Interviewer: Which surface does this 89-residue minibinder cover on its target, an acylphosphatase from Niabella?

The target sequence is: MITTQITIKGSTIRHMLQKSLQQKAEELEITGTMKVDKDHSITLVATGNKDDLERYIAWCAAAATEHGVAVTETRNLGFKAFYNFSLT

The starting binder is: SAIDALLYRRKNSLGPYIKGQGPGRRVLHLEADHERDKKGAYVVRVTLRYLENGVVKEVIKTGQEKELEAFLKKANAVFDETLAVVKAN

Backbone model:
């Protein structure tokens, strides 16, 4: 199990992307949190097994592109246990 | 690590309260982390946010032990104490 920070930046990110990010995480058994920052970027902190998390990251990049010109960045974190996937 | 595995094994303790009908209080978020303090003791922190009558509330419970085996038992107890906040009505 690993924990990764996923940052999605773009000028056109919308509420529907936020809901889709949560639904996909639950589908892939990814737990964690999502925060929408003042500049409308989305910061995810996600925990799951390595293979599921790699699939989730790839899906996030594709979904962000579909919602406009957006950049996804990832950063490994120390392990943190989450027991759901929540919006903050 | 053994601590990571223990904390991860608790992962579906929230399922009934989040994905279905649960009693009384709705869990919004549950997380756990652990660290070593400055004296080398193992420390666990369990954080719960829940909705009660339209109000978001937060409970943070911690525990510590210097020895790993004692700490694993303490970590389970702290997790159970935190869940108890949302189990009973």
């Amino acid at each position: 199990m690993i924990t990764t920070q996923i940052t999605i930046k773009g000028s056109t990110i919308r509420h529907m992307l936020q809901k889709s990010l949560q639904q996909k995480a639950e589908e892939l058994e990814i737990t964690g949190t999502m925060k929408v920052d003042k500049d409308h970027s989305i910061t995810l902190v996600a925990t799951g097994n390595k293979d599921d998390l790699e699939r989730y990251i790839a899906w996030c990049a594709a979904a962000a592109t579909e919602h406009g010109v957006a950049v996804t960045e990832t950063r490994n974190l120390g392990f943190k246990a989450f027991y759901n996937f929540s919006l903050t | 690590s053994a601590i990571d595995a223990l904390l991860y094994r608790r992962k579906n303790s929230l399922g009934p309260y989040i994905k279905g009908q649960g009693p009384g209080r709705r869990v919004l978020h549950l997380e756990a982390d652990h660290e070593r303090d400055k004296k080398g003791a193992y420390v666990v922190r369990v954080t719960l946010r829940y909705l009660e009558n339209g109000v978001v509330k937060e409970v943070i419970k911690t525990g510590q032990e210097k020895e790993l085996e004692a700490f694993l038992k303490k970590a389970n107890a702290v997790f159970d104490e935190t869940l108890a906040v949302v189990k009973a009505n």

Designer: Mainly the target loop from Phe79 to Asn84, plus Met1 and the strand residue Ser86. The binder's first strand pairs with that loop's backbone, and its helices add side-chain contacts. The structures and binding outcomes here are all computed, with nothing measured.

Interviewer: Each design is compared with the best so far, the template. Leu30, on the binder's first strand, pairs with and packs against target Tyr83, and its backbone hydrogen-bonds to Asn84. Would the Leu30Glu variant be predicted to bind less well?

Designer: Yes, weaker binding is predicted, and no reliable arrangement of the two proteins emerges. A carboxylate is probably costly to shield from water beside an aromatic ring. Leucine stays.

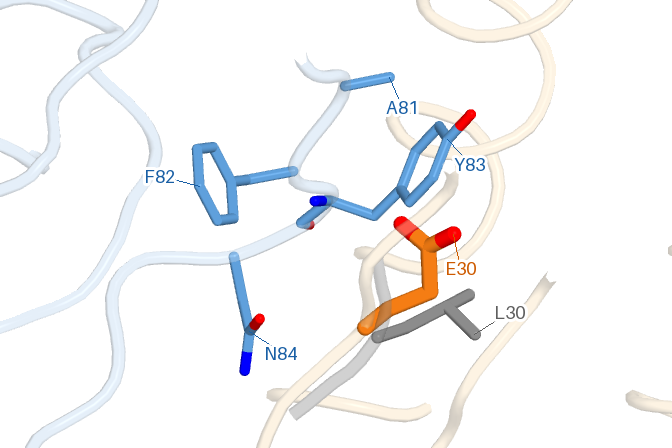
Leu30Glu beside target Tyr83 and Asn84, with the old side chain gray, the new one orange and target residues blue. These views use one predicted model apiece and draw its polar contacts as dashes; a bond that most other predictions lack is treated as absent in the text.

Interviewer: Asp4, in the binder's first helix, touches target Phe79. Binder Glu31, on the first strand, touches target Phe82 and forms a salt bridge with Lys80. Could Asp4Met with Glu31Trp boost predicted binding?

Designer: No, the pair is predicted to reduce it, leaving the binder's placement uncertain. Tryptophan may be too bulky here, but either change could be responsible.

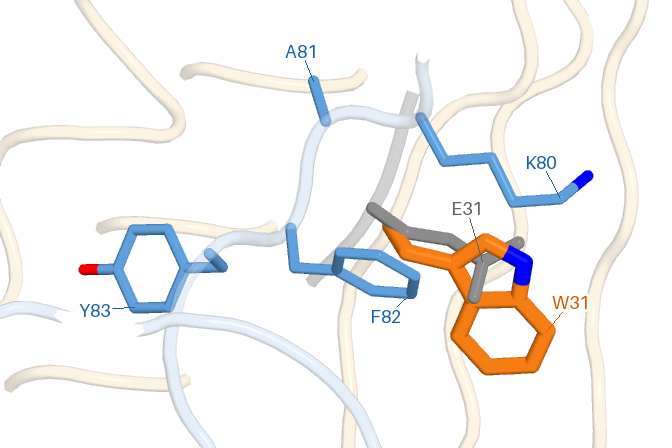
Glu31Trp with target Lys80 through Tyr83.

Interviewer: Binder Tyr8, in the first helix, rests on target Met1, while binder Tyr17, in the second, has no steady contact. True or false: with Tyr8Leu, Tyr17Trp and Glu31Arg, which replaces a partner of target Lys80, the binder is predicted to bind less well.

Designer: True, by prediction, and the complex is poorly defined. Arginine could repel target Lys80, though its effect is not isolated.

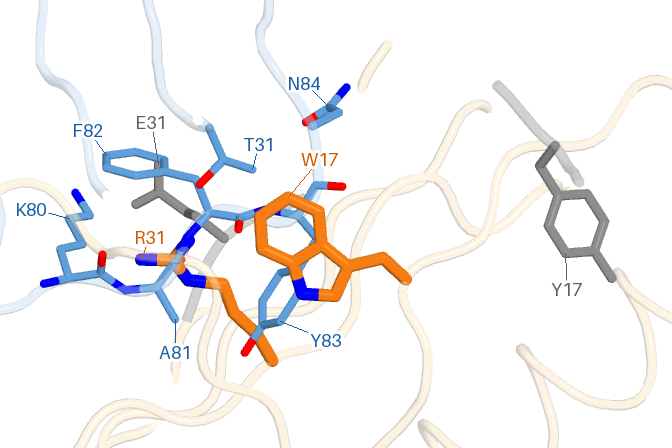
Glu31Arg and Tyr17Trp with target Thr31 and Lys80 through Asn84.

Interviewer: Binder Lys11, in the first helix, lies against target Tyr83. Can you tell me how predicted binding shifts, if at all, with Lys11Thr?

Designer: Predicted binding shifts upward, and this becomes the template. Thr11 touches target Ala81, Phe82 and Tyr83. Binder Val27 gains contact with Tyr83 as Leu7 and Arg10 lose theirs, and binder Ile18 leaves target Asn84. A shorter, uncharged side chain may let the loop settle closer to the helix.

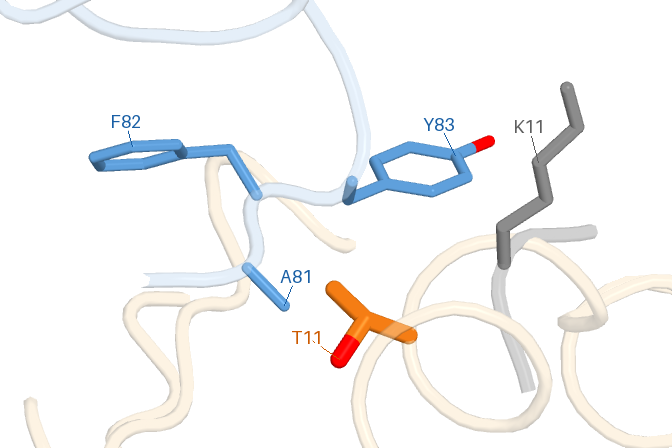
Lys11Thr with target Ala81, Phe82 and Tyr83.

Interviewer: With binder Thr11 against that loop, Asp4 still meets target Phe79, and binder Leu28, on the first strand, just grazes target Asn84 and Ser86. Is combining Asp4Met, Thr11Phe and Leu28His likely to be harmful?

Designer: Yes, it is predicted to be very harmful, with no dependable placement. Phenylalanine may crowd the loop where threonine fits, although the other changes could contribute.

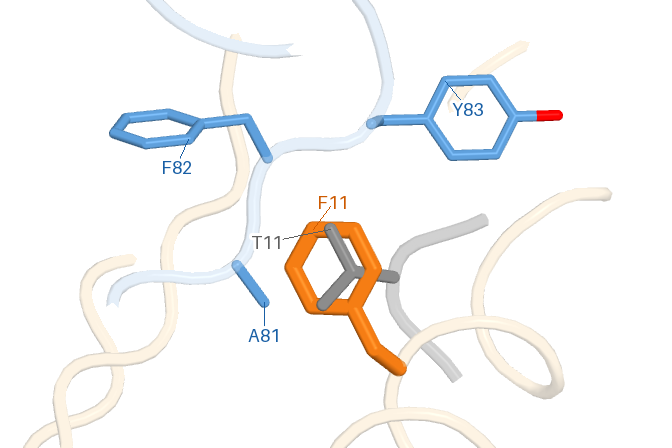
Thr11Phe with target Ala81, Phe82 and Tyr83.

Interviewer: Leu14, in the binder's second helix, leans on target Tyr83. Would Leu14Val be expected to bind less well than the template?

Designer: Yes, far weaker binding is expected, and the docking becomes unclear. Valine is also hydrophobic, but shorter and branched next to the backbone, so it may fail to reach the ring or may unsettle the helix.

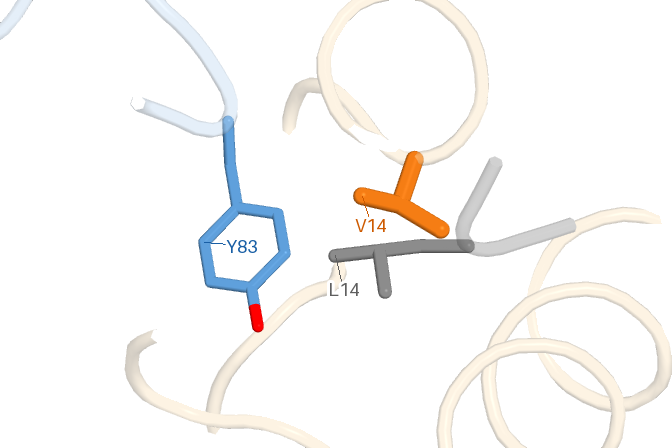
Leu14Val beside target Tyr83.

Interviewer: On the binder, Asp4 touches target Phe79, Leu30 pairs with target Tyr83, and Glu31 meets target Lys80 and Phe82. Could Asp4Ile, Leu30Ser and Glu31Ile together boost predicted binding?

Designer: No, they are predicted to reduce it greatly, with no settled complex. Small, polar serine may be a poor neighbor for the ring of target Tyr83, but the blame cannot be assigned to one change.

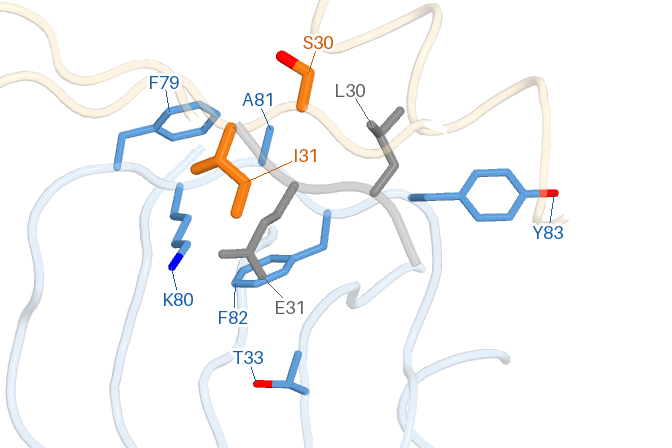
Glu31Ile and Leu30Ser with target Thr33 and Phe79 through Tyr83.

Interviewer: Asp33, on the binder's first strand, touches target Lys80. True or false: with Asp33Glu, the binder is no longer expected to bind as well as the template.

Designer: False; predicted binding stays about level, so the template stands. The longer side chain forms a salt bridge with target Lys80, but binder Glu31 stops packing against that lysine. The gain and loss may cancel.

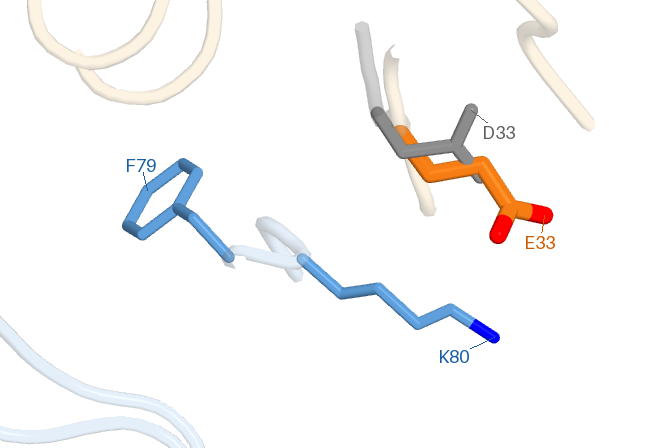
Asp33Glu with target Phe79 and Lys80.

Interviewer: Binder Leu30 holds target Tyr83 backbone to backbone. How does modelled binding shift, if at all, with Leu30Phe?

Designer: It hardly shifts in the prediction. Phe30 keeps the hydrogen bond and packs against Tyr83, while binder Glu31 loses its packing with target Lys80. There seems to be room for a larger hydrophobic group, but leucine stays.

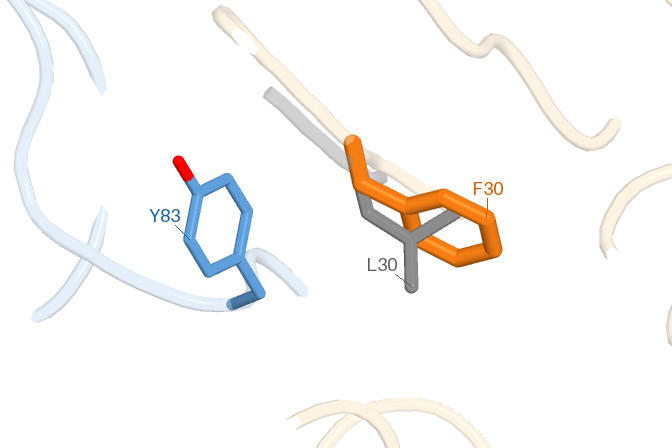
Leu30Phe beside target Tyr83.

Interviewer: Binder Glu31 bridges to target Lys80, while Val55 in the binder's third strand and Ala84 in its third helix have no steady target contact. Is combining Glu31Lys, Val55Lys and Ala84Glu likely to be harmful?

Designer: Yes, a large loss is predicted, and the binder finds no convincing position. Lys31 could repel target Lys80, and the other new charges might disturb the binder's fold.

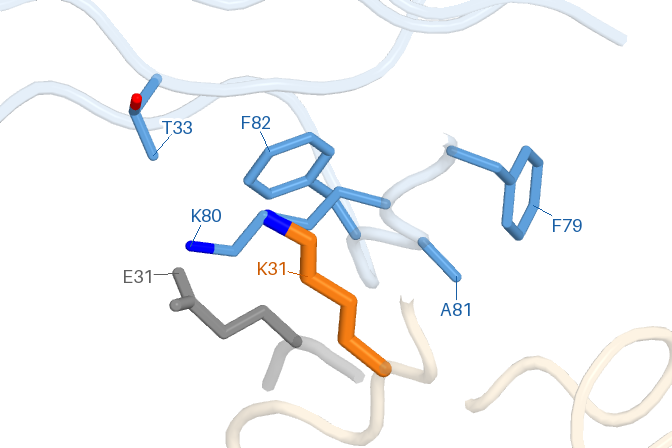
Glu31Lys with target Thr33 and Phe79 through Phe82.

Interviewer: At the binder's backbone partner for target Tyr83, would Leu30Val be expected to bind less well?

Designer: No, comparable binding is expected, and the template is unchanged. Val30 keeps the pairing and touches Tyr83, though binder Leu14 and Val27 lose that contact and Glu31 stops packing against target Lys80. Hydrophobic character seems to matter more here than size.

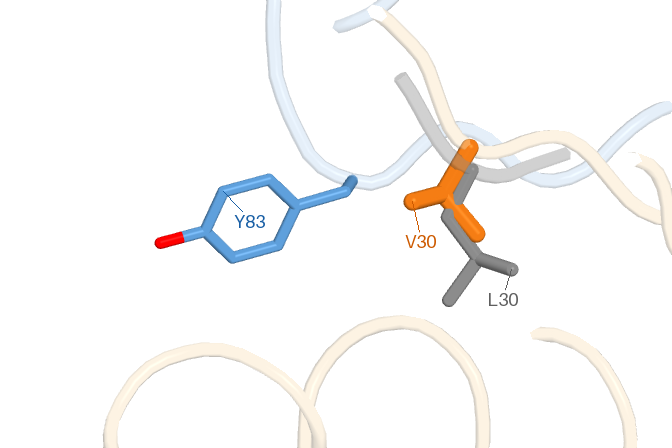
Leu30Val beside target Tyr83.

Interviewer: On the binder's first strand, Ala32 pairs with the backbone of target Ala81, and Asp33 touches target Lys80. Could Ala32Ile with Asp33Asn boost computed binding?

Designer: No, predicted binding falls sharply, with no trustworthy arrangement. Isoleucine may hinder the pairing, and asparagine removes a negative charge near the lysine.

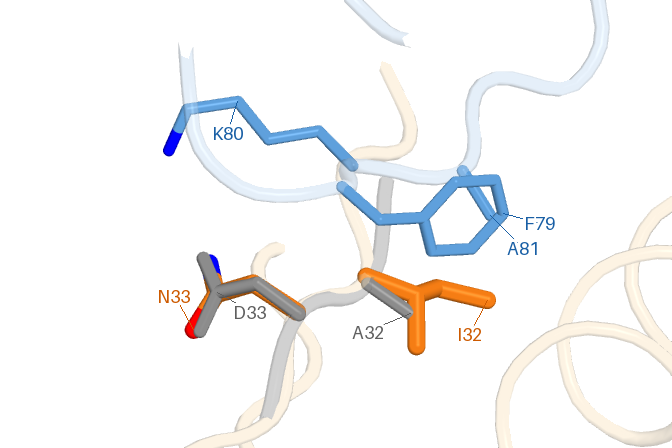
Ala32Ile and Asp33Asn with target Phe79, Lys80 and Ala81.

Interviewer: Binder Glu31 contacts target Lys80 and Phe82. True or false: with Glu31Leu alone, the binder is no longer predicted to bind as well.

Designer: False; it is expected to bind about as well, and the template stands. Leu31 keeps the Phe82 contact, while the salt bridge goes, as does the hydrogen bond from binder His29 to target Ser86. The bridge appears dispensable.

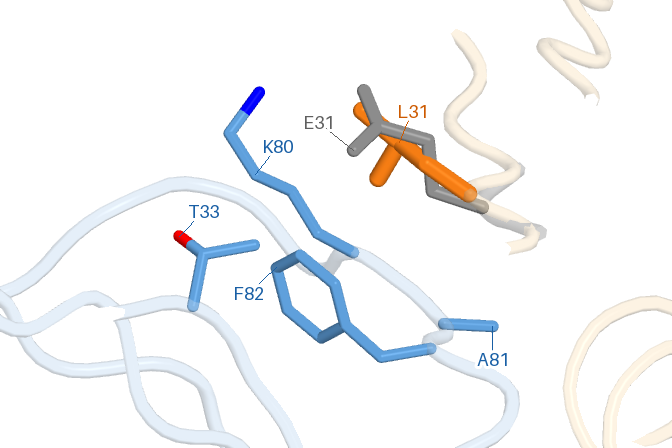
Glu31Leu with target Thr33, Lys80, Ala81 and Phe82.

Interviewer: Binder Thr11 touches target Ala81 through Tyr83, and Ile18, in the binder's second helix, only brushes Tyr83. How does predicted binding shift, if at all, with Thr11Ser and Ile18Tyr?

Designer: No real shift is predicted, so neither is kept. Ser11 retains target Ala81 and Phe82, Tyr18 makes no lasting contact, and binder Leu30 now packs against target Tyr83. This fits a preference for a small residue at position 11.

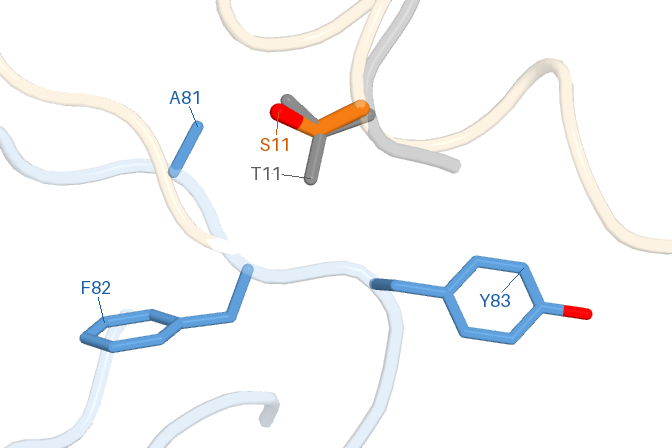
Thr11Ser with target Ala81, Phe82 and Tyr83.

Interviewer: Is Ala32Ile alone, at the binder's backbone partner for target Ala81, likely to be harmful?

Designer: Yes, severely so in the prediction, and the geometry of the complex is unresolved. This change could by itself explain the loss seen alongside Asp33Asn. Branching next to the backbone may crowd the paired chains.

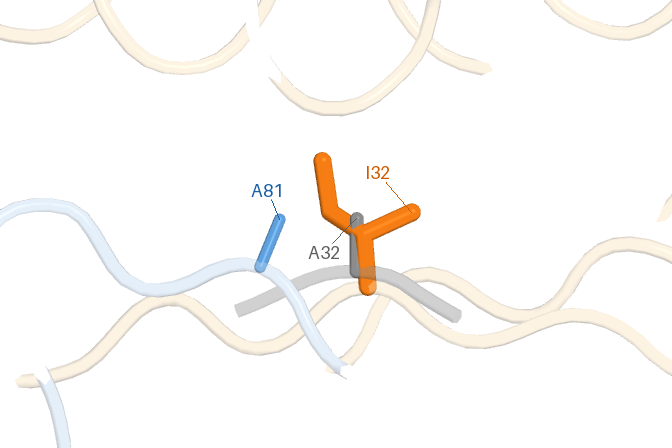
Ala32Ile beside target Ala81.

Interviewer: Binder Glu31 meets target Lys80 and Phe82, next to binder Ala32's pairing with target Ala81. Would Glu31Gly with Ala32Met be predicted to bind less well?

Designer: No; better binding is predicted, and both enter the template. Gly31 only skims target Ala81 and Phe82, and Met32 keeps the pairing. Binder Leu7 gains packing with target Phe79 and binder Leu30 with target Tyr83, while binder Thr11 loses target Phe82 and Tyr83. Unbranched methionine may fit where isoleucine cannot, but neither change can be credited alone.

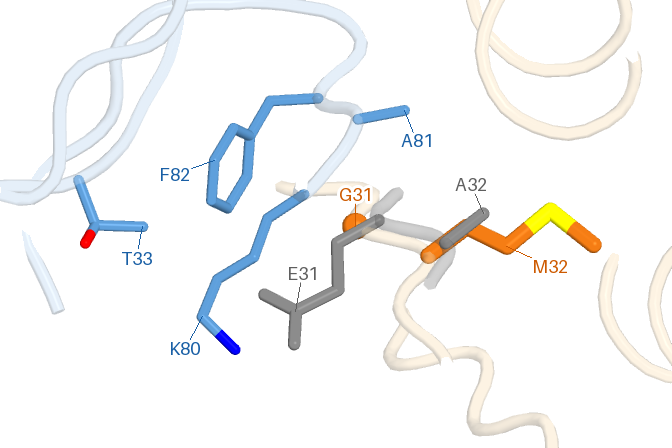
Glu31Gly and Ala32Met with target Thr33, Lys80, Ala81 and Phe82.

Interviewer: Binder Gly31 has little contact, His34 on the same strand scarcely reaches target Phe79, and Arg49, on the binder's second strand, touches target Thr88. Could Gly31Leu, His34Tyr and Arg49Tyr boost predicted binding?

Designer: Yes, they are predicted to boost it, and all are kept. Leu31 packs against target Phe82 and Tyr49 against target Thr88, while Tyr34 has no steady contact. Binder Thr11 regains target Phe82, and binder Ile18 leaves target Tyr83. Binder His29 trades its hydrogen bond to target Ser86 for bonds to target Thr33 and the backbone of target Gly32. Covering Phe82 with leucine plausibly helps, though the contributions cannot be separated.

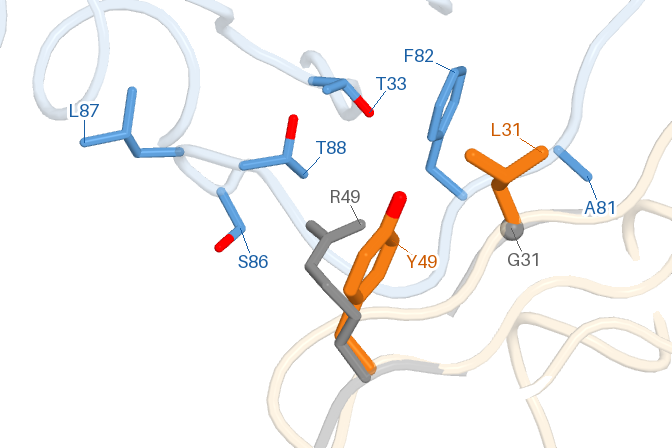
Arg49Tyr and Gly31Leu with target Thr33, Phe82 and Thr88.

Interviewer: Which design ranks highest overall?

Designer: That one, predicted to bind far better than the start, with a confidently modelled interface. It carries Lys11Thr, Glu31Leu, Ala32Met, His34Tyr and Arg49Tyr.

Its sequence is: SAIDALLYRRTNSLGPYIKGQGPGRRVLHLLMDYERDKKGAYVVRVTLYYLENGVVKEVIKTGQEKELEAFLKKANAVFDETLAVVKAN

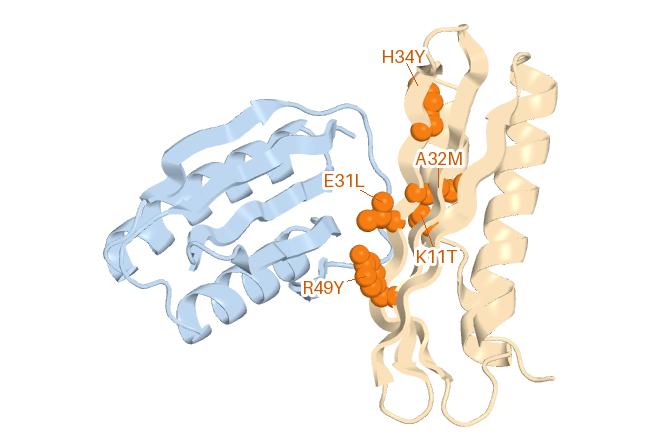
The whole final complex, with the target pale blue, the binder pale orange and side chains that differ from the start as orange spheres.

Interviewer: What does this target want from a binder?

Designer: The predictions favor a strand whose positions 30 and 32 pair with the backbones of target Tyr83 and Ala81. They favor a hydrophobic residue at binder position 30, and alanine or methionine at 32. Leucine at 31 can cover target Phe82, while an acid at 33 meets target Lys80. In the helices, they favor a small residue at 11, against target Ala81 and Phe82, and leucine at 14, against target Tyr83.

They argue against glutamate at 30, isoleucine at 32 and valine at 14. Positive charge at 31 and a bulky ring at 11 also look unfavorable, though that evidence comes only from combined changes.